# Side-chain swaps in an antibody Fv against prostaglandin E synthase 2

The target is the glutaredoxin domain of human prostaglandin E synthase 2. The modelled site spans several strands and neighbouring loops.

Target sequence: SAAQLSLSSRLQLTLYQYKTCPFCSKVRAFLDFHALPYQVVEVNPVRRAEIKFSSYRKVPILVAQEGESSQQLNDSSVIISALKTYLVSGQPLEEIITYYPAMK

Starting Fv: VH: QVQLVQSGAEVKKPGSSVKVSCKASGGKFDDHYISWVRQAPGQGLEYLGEVYPHYGDTNYNKKFKGRVTITADKSTSTAYMELSSLRSEDTAVYYCARSDNFVREYGITLRYWGQGTMVTVSS VL: DVVMTQSPLSLPVTLGQPASISCRSSQSLLSSFGNIALNWFQQRPGQSPRRLIYKASNRSSGVPDRFSGSGSGTDFTLKISRVEAEDVGVYYCMQSLQSPNTFGQGTKLEIK

The predicted pose of the binder on its target:
């Protein structure tokens, strides 16, 4: 809908992934289905230098920037749940993530 | 609401060192770059470097090679900038500033600024 | 280091009139993530700098809509549609593409 397109245009999304990981594929499918644009970062599975900012050492990790706020979302189910809530409610992601365990 | 409060003004002799503190409140201190910027009287802004408090990673402006050290103490939510071998041209107001984000590729954009600390170097 | 060049360095403006400040970088500020790493700051007399614009055109929270940023590549502009007395100060552009961040020389805006 026009409202969901407006909400989706507010987000800059970066997905840290392994291309072959099924949980990462689930997230990509969700993002593609909702036409949420995203940048992909392929993580080196040995060095993992690309996610050195994170104490969570698995993929997928989604970093979302909404306006001046950046949030980290861990785990495919949490990523999808938080984004569904965002698209339905229009609440800032910064608020939505408070309903989940700390993710950094 | 994010606030950055800096230590008070200092008068130093040439050859000595100064250490300026920047106490942050509001938000998650560990997950935001803290930068240091200085401004000599009547002059423009000059970037010194930054620290990522979570891991203590730093980058410095090469102009200050070996003279500047930037650190962070997570337990007190305080960042520090130390400048050694002071010269008269180091007389300036020193500002700390904080970014919004933890991903370097989004940029260190200096959203929040401290009140500044005047450091005067004179004999 | 990326060199940032501002013009003009001094900008006297009549109250209520538009103002335009130019900033040029020595290399493109387009990041690999597609962001334009150009920021604008205002420093009023006796105060700390305040970020006005990030990502070349995005206003920071609390910044009046009479301020707008534009540009891409290496050429950028800050515009004030109608200058008010409170806009007196020095304006700086800054690139945030690569370390160290670097500032332009500053543009002093004055009411004439």
């Amino acid at each position: 809908s026009a409202a969901q397109l407006s909400l989706s245009s507010r987000l800059q999304l970066t997905l840290y992934q392994y291309k072959t990981c099924p949980f990462c594929s689930k997230v990509r499918a969700f993002l593609d289905f909702h036409a949420l644009p995203y940048q992909v970062v392929e993580v080196n599975p040995v060095r993992r230098a690309e996610i050195k900012f994170s104490s969570y050492r698995k993929v997928p990790i989604l970093v979302a920037q909404e306006g001046e706020s950046s949030q980290q979302l861990n785990d495919s189910s949490v990523i999808i749940s938080a984004l569904k809530t965002y698209l339905v409610s229009g609440q800032p992601l910064e608020e939505i993530i408070t309903y989940y365990p700390a993710m950094k | 609401q994010v606030q950055l409060v800096q230590s008070g003004a200092e008068v130093k002799k040439p050859g000595s060192s100064v250490k300026v503190s920047c106490k942050a409140s509001g938000g998650k201190f560990d997950d935001h770059y803290i930068s240091w910027v200085r401004q000599a009287p009547g002059q423009g802004l000059e970037y010194l470097g930054e620290v990522y408090p979570h891991y203590g990673d730093t980058n410095y402006n090469k102009k200050f090679k070996g003279r500047v050290t930037i650190t962070a103490d997570k337990s007190t939510s305080t960042a520090y900038m130390e400048l050694s071998s002071l010269r008269s041209e180091d007389t300036a107001v020193y500002y700390c500033a904080r970014s919004d984000n933890f991903v370097r590729e989004y940029g260190i954009t200096l959203r929040y600024w401290g009140q500044g600390t005047m450091v005067t170097v004179s004999s | 280091d990326v060199v940032m060049t501002q013009s003009p360095l001094s900008l006297p403006v009549t109250l209520g009139q538009p103002a335009s400040i130019s900033c040029r970088s020595s290399q493109s500020l387009l990041s690999s993530f597609g962001n334009i790493a150009l920021n604008w700051f205002q420093q009023r007399p006796g105060q700390s700098p305040r970020r006005l614009i990030y990502k070349a055109s995005n206003r920071s929270s609390g910044v009046p809509d009479r301020f707008s940023g534009s540009g891409s590549g290496t050429d950028f502009t800050l515009k004030i549609s109608r200058v008010e007395a409170e806009d007196v100060g020095v304006y700086y552009c800054m690139q945030s593409l690569q370390s160290p961040n670097t500032f332009g020389q500053g543009t002093k805006l004055e009411i004439k």

All structures and outcomes are computational predictions, untested by experiment. Numbering is sequential along each chain, antibody residues are marked heavy or light, and the baseline is the best design so far.

## 1. Heavy Phe102 to Leu

Heavy Phe102, in CDR-H3, rests against target Phe53, Val63, Ser70, Gln71, Gln72 and Lys104. The predicted outcome of swapping it to Leu is a large loss of binding, so Phe stays. The variant cannot be placed reliably on the target. Leucine probably lacks the breadth to cover this patch.

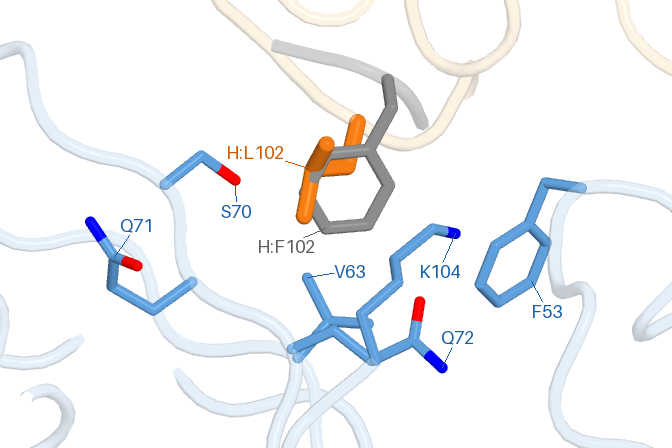
Heavy Phe102 (gray) to Leu (orange), with target residues including Phe53, Val63 and Gln71 in blue. The close-ups each come from a single predicted structure, whose polar contacts are dashed; the text follows the consensus of the predictions, so the two can differ.

## 2. Light Ser60 to Asn and Ser61 to Asn

In CDR-L2, light Ser60 grazes target Glu68, while light Ser61 hydrogen-bonds to it through the backbone. Swap in Asn at both and the Fv ends up a stronger predicted binder, becoming the baseline.

Light Asn60 lies against Glu68, and light Asn61 keeps the backbone bond. Contacts also appear elsewhere, with target Gln65, Gly67 and Ser70. Longer reach at light 60 may help, although this trial does not separate the swaps.

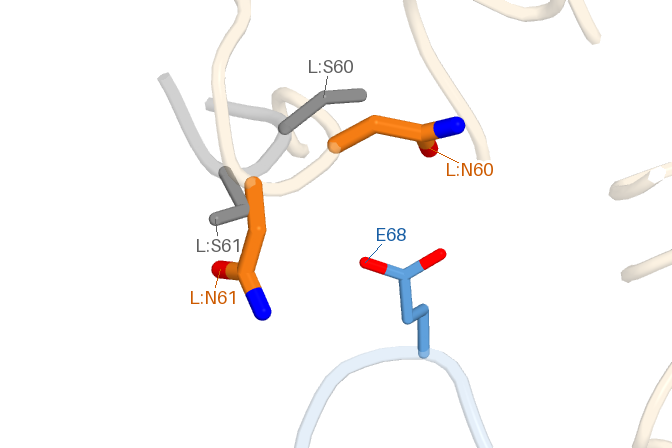
Light Ser60 to Asn and Ser61 to Asn, with target Glu68.

## 3. Light Phe33 to Leu

Light Phe33, in CDR-L1, covers target strand residues Thr14, Gln39 and Val41. Grafting Leu onto the baseline here improves its modelled grip, and the swap is kept.

Leucine gives up Val41 but still meets Thr14 and Gln39, and its backbone now hydrogen-bonds to Gln39. The smaller side chain may let the loop settle into that bond.

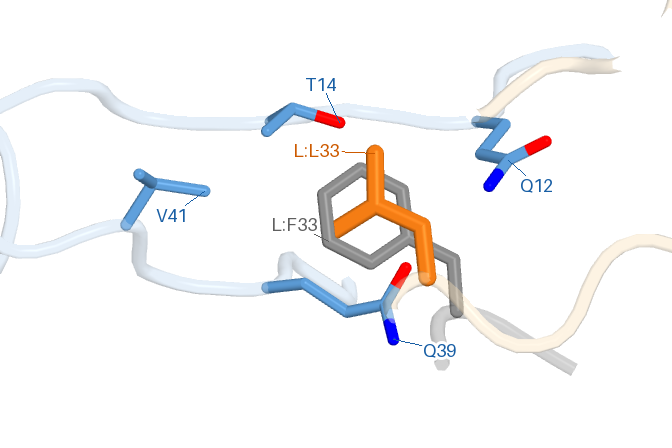
Light Phe33 to Leu, with target Gln12, Thr14, Gln39 and Val41.

## 4. Heavy Tyr52 to Phe and Asp100 to Gly

Heavy Tyr52, in CDR-H2, hydrogen-bonds to target Lys104 and the Phe53 backbone. Heavy Asp100, in CDR-H3, sits near the similarly negative target Glu68. For the swaps to Phe and Gly, the computed binding verdict is neutral, and the baseline stands.

Both new residues only brush the target, while light Arg51 gains a salt bridge to target Glu68. Relief of charge repulsion may offset the lost hydrogen bonds, or neither may matter much.

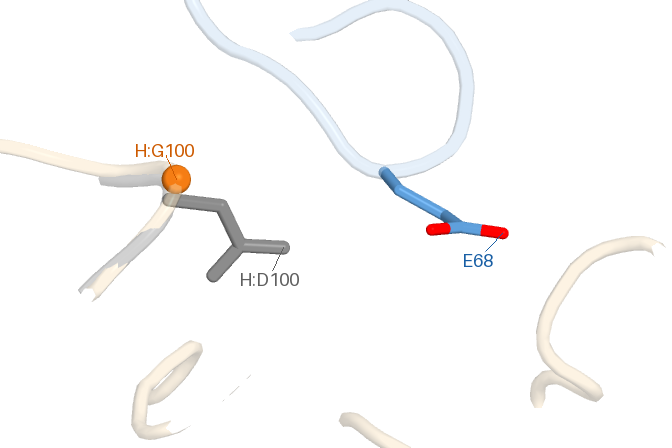
Heavy Asp100 to Gly, with target Glu68.

## 5. Heavy Tyr106 to Leu

Heavy Tyr106, in CDR-H3, lies across target Gln12, Val63 and Gln65, hydrogen-bonding to Thr14 and the Val63 backbone. The outcome of the swap to Leu is a predicted loss of binding, so Tyr remains.

Leucine retains only the packing against Val63. This partly polar strand surface seems to suit a broad ring that can also form hydrogen bonds.

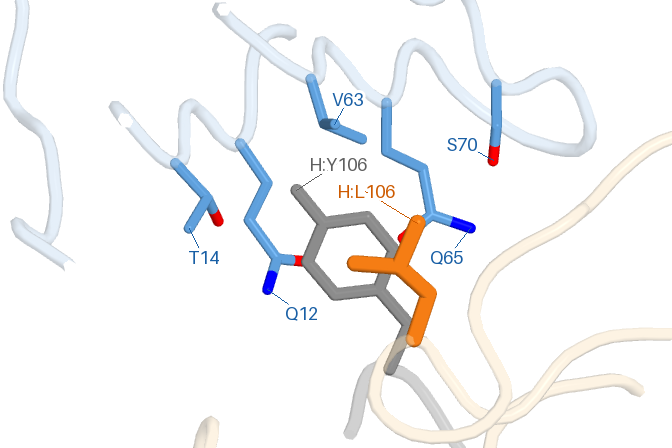
Heavy Tyr106 to Leu, with target Gln12, Thr14, Val63, Gln65 and Ser70.

## 6. Heavy His54 to Leu and Tyr55 to Gln, light Asn61 to Ser

In CDR-H2, heavy His54 touches target Ser55, and heavy Tyr55 hydrogen-bonds to the target Ser54 backbone. The light Asn61 backbone bonds to target Glu68. Swap in Leu, Gln and Ser respectively and the Fv is predicted to bind slightly more strongly. All three carry forward.

Heavy Leu54 contacts target Ser54 and Ser55, heavy Gln55 bonds to the target Lys52 backbone, and light Ser61 adds a side-chain hydrogen bond to Glu68. Any of these could supply the small gain.

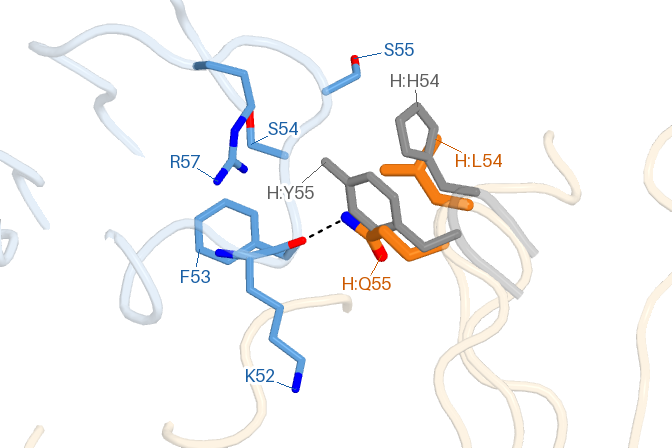
Heavy His54 to Leu and Tyr55 to Gln, with target Lys52 through Ser55 and Arg57.

## 7. Heavy Gln55 to Tyr

Heavy Gln55 hydrogen-bonds to the target Lys52 backbone. Grafting Tyr back leaves the modelled grip essentially unchanged, and Gln stays.

Tyrosine bonds instead to the backbone of target Ser54 and Ser55, while heavy Asp57 loses a salt bridge to target Lys52. The target loop appears to offer alternative contacts of similar worth.

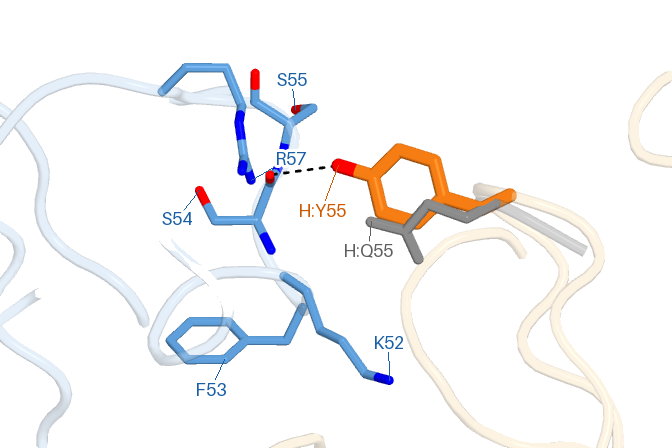
Heavy Gln55 to Tyr, with target Lys52 through Ser55 and Arg57.

## 8. Heavy Asp100 to Lys, Tyr106 to Thr and Arg111 to Tyr

Within CDR-H3, heavy Asp100 lies near target Glu68, heavy Arg111 forms a salt bridge with it, and heavy Tyr106 spans the strands around target Val63. For these swaps together, the predicted binding verdict is strongly unfavorable, and none is kept.

No dependable complex emerges, so contacts cannot explain the result. Losing heavy Tyr106 is a plausible cause given trial 5, but the charge changes may contribute.

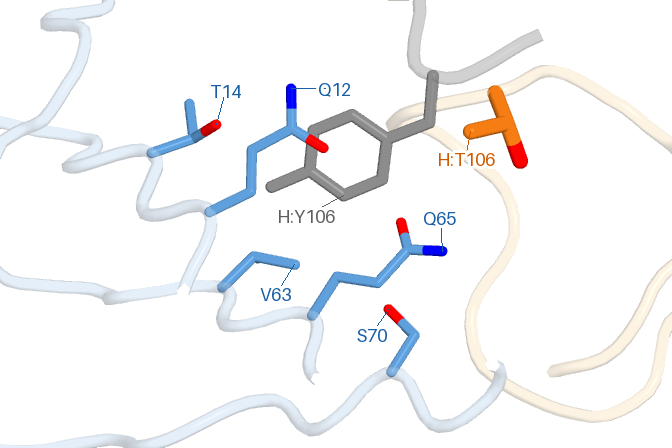
Heavy Tyr106 to Thr, with target Gln12, Thr14, Val63, Gln65 and Ser70.

## 9. Light Asn60 to His

Light Asn60 rests against target Glu68. The outcome of swapping it to His is a slight gain in predicted binding, and His joins the baseline.

Histidine keeps the packing and adds a hydrogen bond to Glu68, a natural partner for its ring NH. Contacts lost elsewhere, with target Gln12, Gln65 and Gly67, may limit the benefit.

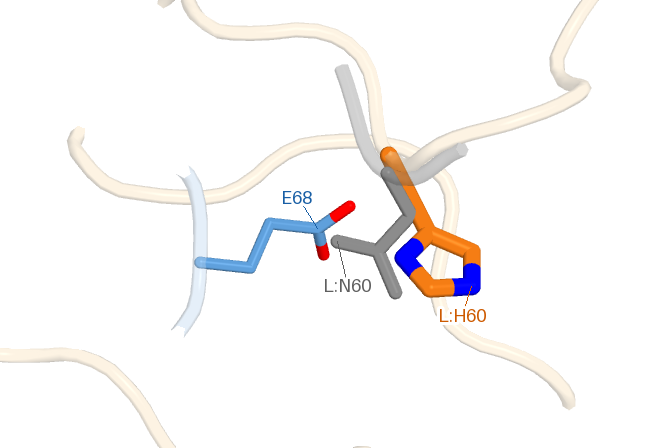
Light Asn60 to His, with target Glu68.

## 10. Light His60 to Ser

Light His60 both leans on and hydrogen-bonds to target Glu68. Swap in the original Ser and the Fv ends up a weaker predicted binder, so His is retained.

Serine hardly reaches Glu68, and heavy Tyr106 and light Leu33 shed some contacts, although others form elsewhere. This isolated swap suggests that close engagement of Glu68 from light 60 matters.

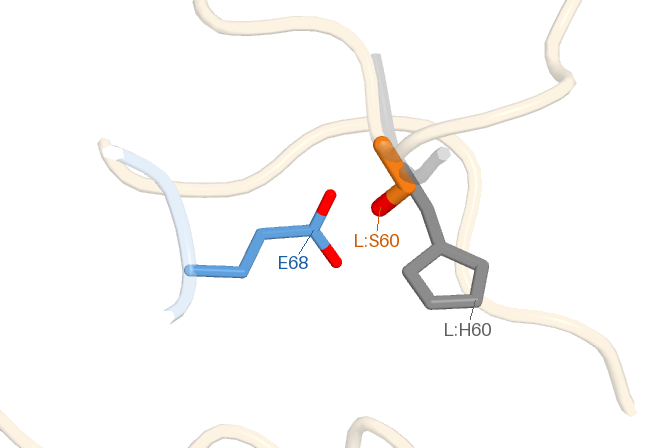
Light His60 to Ser, with target Glu68.

## 11. Heavy Gln55 to Tyr, light His60 to Ser

Heavy Gln55 bonds to the target Lys52 backbone, and light His60 to target Glu68. Grafting Tyr and Ser onto the baseline leaves its computed grip about the same, and neither is adopted.

Heavy Tyr55 bonds to the target Ser54 backbone, and here light Ser60 does hydrogen-bond to Glu68. That bond, with added packing on target Lys52, Gln65 and Lys104, may explain why Ser is better tolerated than in trial 10.

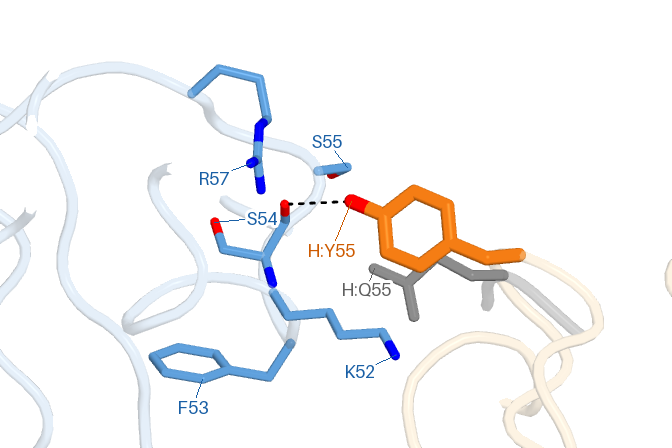
Heavy Gln55 to Tyr, with target Lys52 through Ser55 and Arg57.

## 12. Heavy Asp31 to Thr, light His60 to Ser

Heavy Asp31, in CDR-H1, touches target Lys104, while light His60 engages target Glu68. For the swaps to Thr and Ser, the modelled binding verdict is probably unfavorable, and the baseline holds.

Heavy Thr31 makes no consistent contact, and light Ser60 only skims Glu68. The Ser swap alone could account for a decline, so the effect of Thr is unresolved.

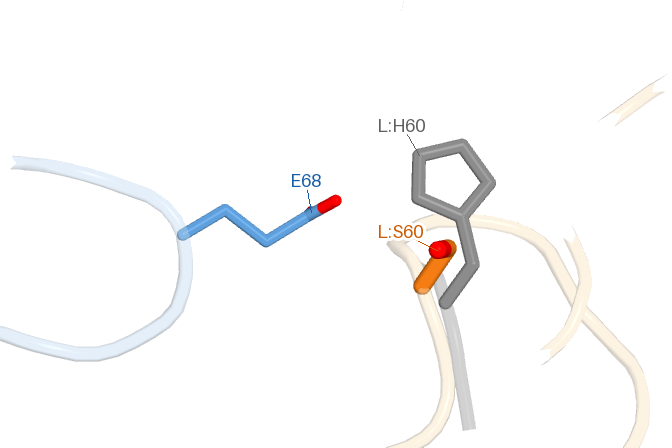
Light His60 to Ser, with target Glu68.

## 13. Heavy Tyr106 to Thr, light Lys55 to Ile and His60 to Arg

Heavy Tyr106 covers the strands around target Val63. Light Lys55, in CDR-L2, hydrogen-bonds to target Gln12 and Gln65, and light His60 to target Glu68. The outcome of the combined swaps is a large predicted loss of binding, and all are discarded.

Heavy Thr106 and light Ile55 merely graze target Gln65, while light Arg60 lies against Glu68 without a salt bridge. Stripping contacts from the strands is the likely cause, though no swap is isolated.

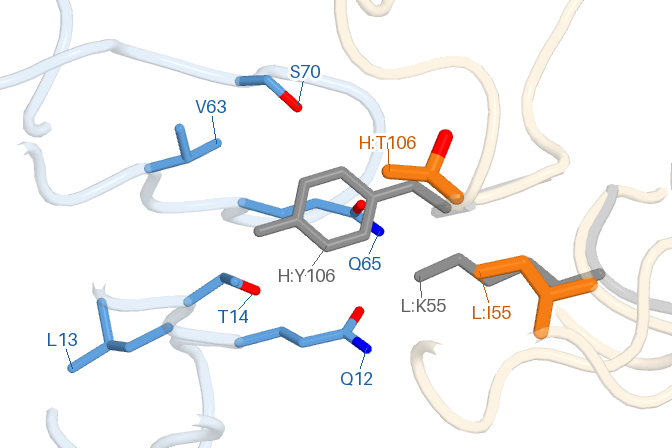
Heavy Tyr106 to Thr and light Lys55 to Ile, with target residues including Gln12, Thr14, Val63 and Gln65.

## 14. Heavy Phe102 to Tyr, light Asn35 to Gln

Heavy Phe102 sits among target Phe53, Val63 and Ser70 through Gln72. Light Asn35, in CDR-L1, has marginal contact with target Gln12. Swap in Tyr and Gln and the Fv is expected to bind far more weakly, so neither is kept.

The variant has no trustworthy bound arrangement to inspect. An added hydroxyl may fit poorly beside nonpolar Phe53 and Val63, but light Gln35 could also be responsible.

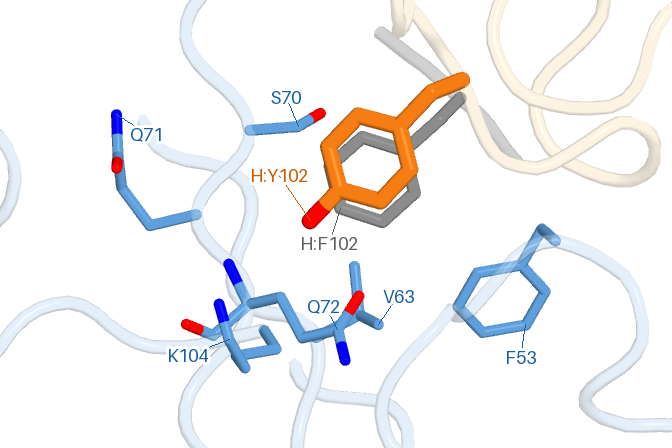
Heavy Phe102 to Tyr, with target Phe53, Val63, Ser70 through Gln72 and Lys104.

## 15. Heavy Gln55 to Leu

Heavy Gln55 hydrogen-bonds to the target Lys52 backbone. Grafting Leu onto the baseline makes no real difference to its predicted grip, and Gln remains.

Leucine trades that bond for packing against target Phe53 and Ser55. As with Tyr, a different contact apparently serves about as well.

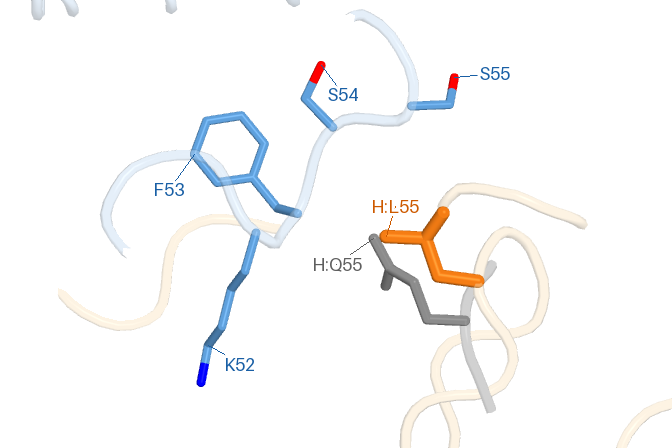
Heavy Gln55 to Leu, with target Lys52 through Ser55.

## Final design and what the target favors

The best design comes from trial 9. Relative to the start, it carries heavy His54 to Leu, heavy Tyr55 to Gln, light Phe33 to Leu and light Ser60 to His. Its predicted binding is far better, and its interface is modelled with moderate confidence.

Final Fv: VH: QVQLVQSGAEVKKPGSSVKVSCKASGGKFDDHYISWVRQAPGQGLEYLGEVYPLQGDTNYNKKFKGRVTITADKSTSTAYMELSSLRSEDTAVYYCARSDNFVREYGITLRYWGQGTMVTVSS VL: DVVMTQSPLSLPVTLGQPASISCRSSQSLLSSLGNIALNWFQQRPGQSPRRLIYKASNRHSGVPDRFSGSGSGTDFTLKISRVEAEDVGVYYCMQSLQSPNTFGQGTKLEIK

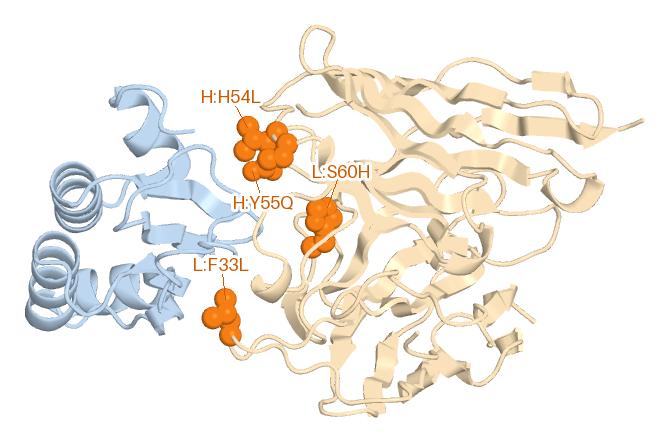
The final complex, with the target pale blue, the Fv pale orange and side chains that differ from the start as orange spheres.

The predictions favor an aromatic CDR-H3 core, with Phe at heavy 102 against target Phe53 and Val63, and Tyr at heavy 106 for packing and hydrogen bonds along the strands. At light 33, beside target Thr14 and Gln39, they prefer Leu to Phe.

Around target Glu68, they favor a side chain at light 60 that both packs and hydrogen-bonds, with His slightly ahead of Asn and Ser less dependable. Light Ser61 and the light framework residues Arg51 and Tyr54 also hold this glutamate. Light Lys55 supplies hydrogen bonds to target Gln12 and Gln65, although its contribution is not isolated. Heavy 55 accepts Gln, Tyr or Leu.

The predictions argue against shrinking heavy Phe102 or Tyr106 and, less certainly, against adding a hydroxyl at heavy 102 or making light 55 nonpolar.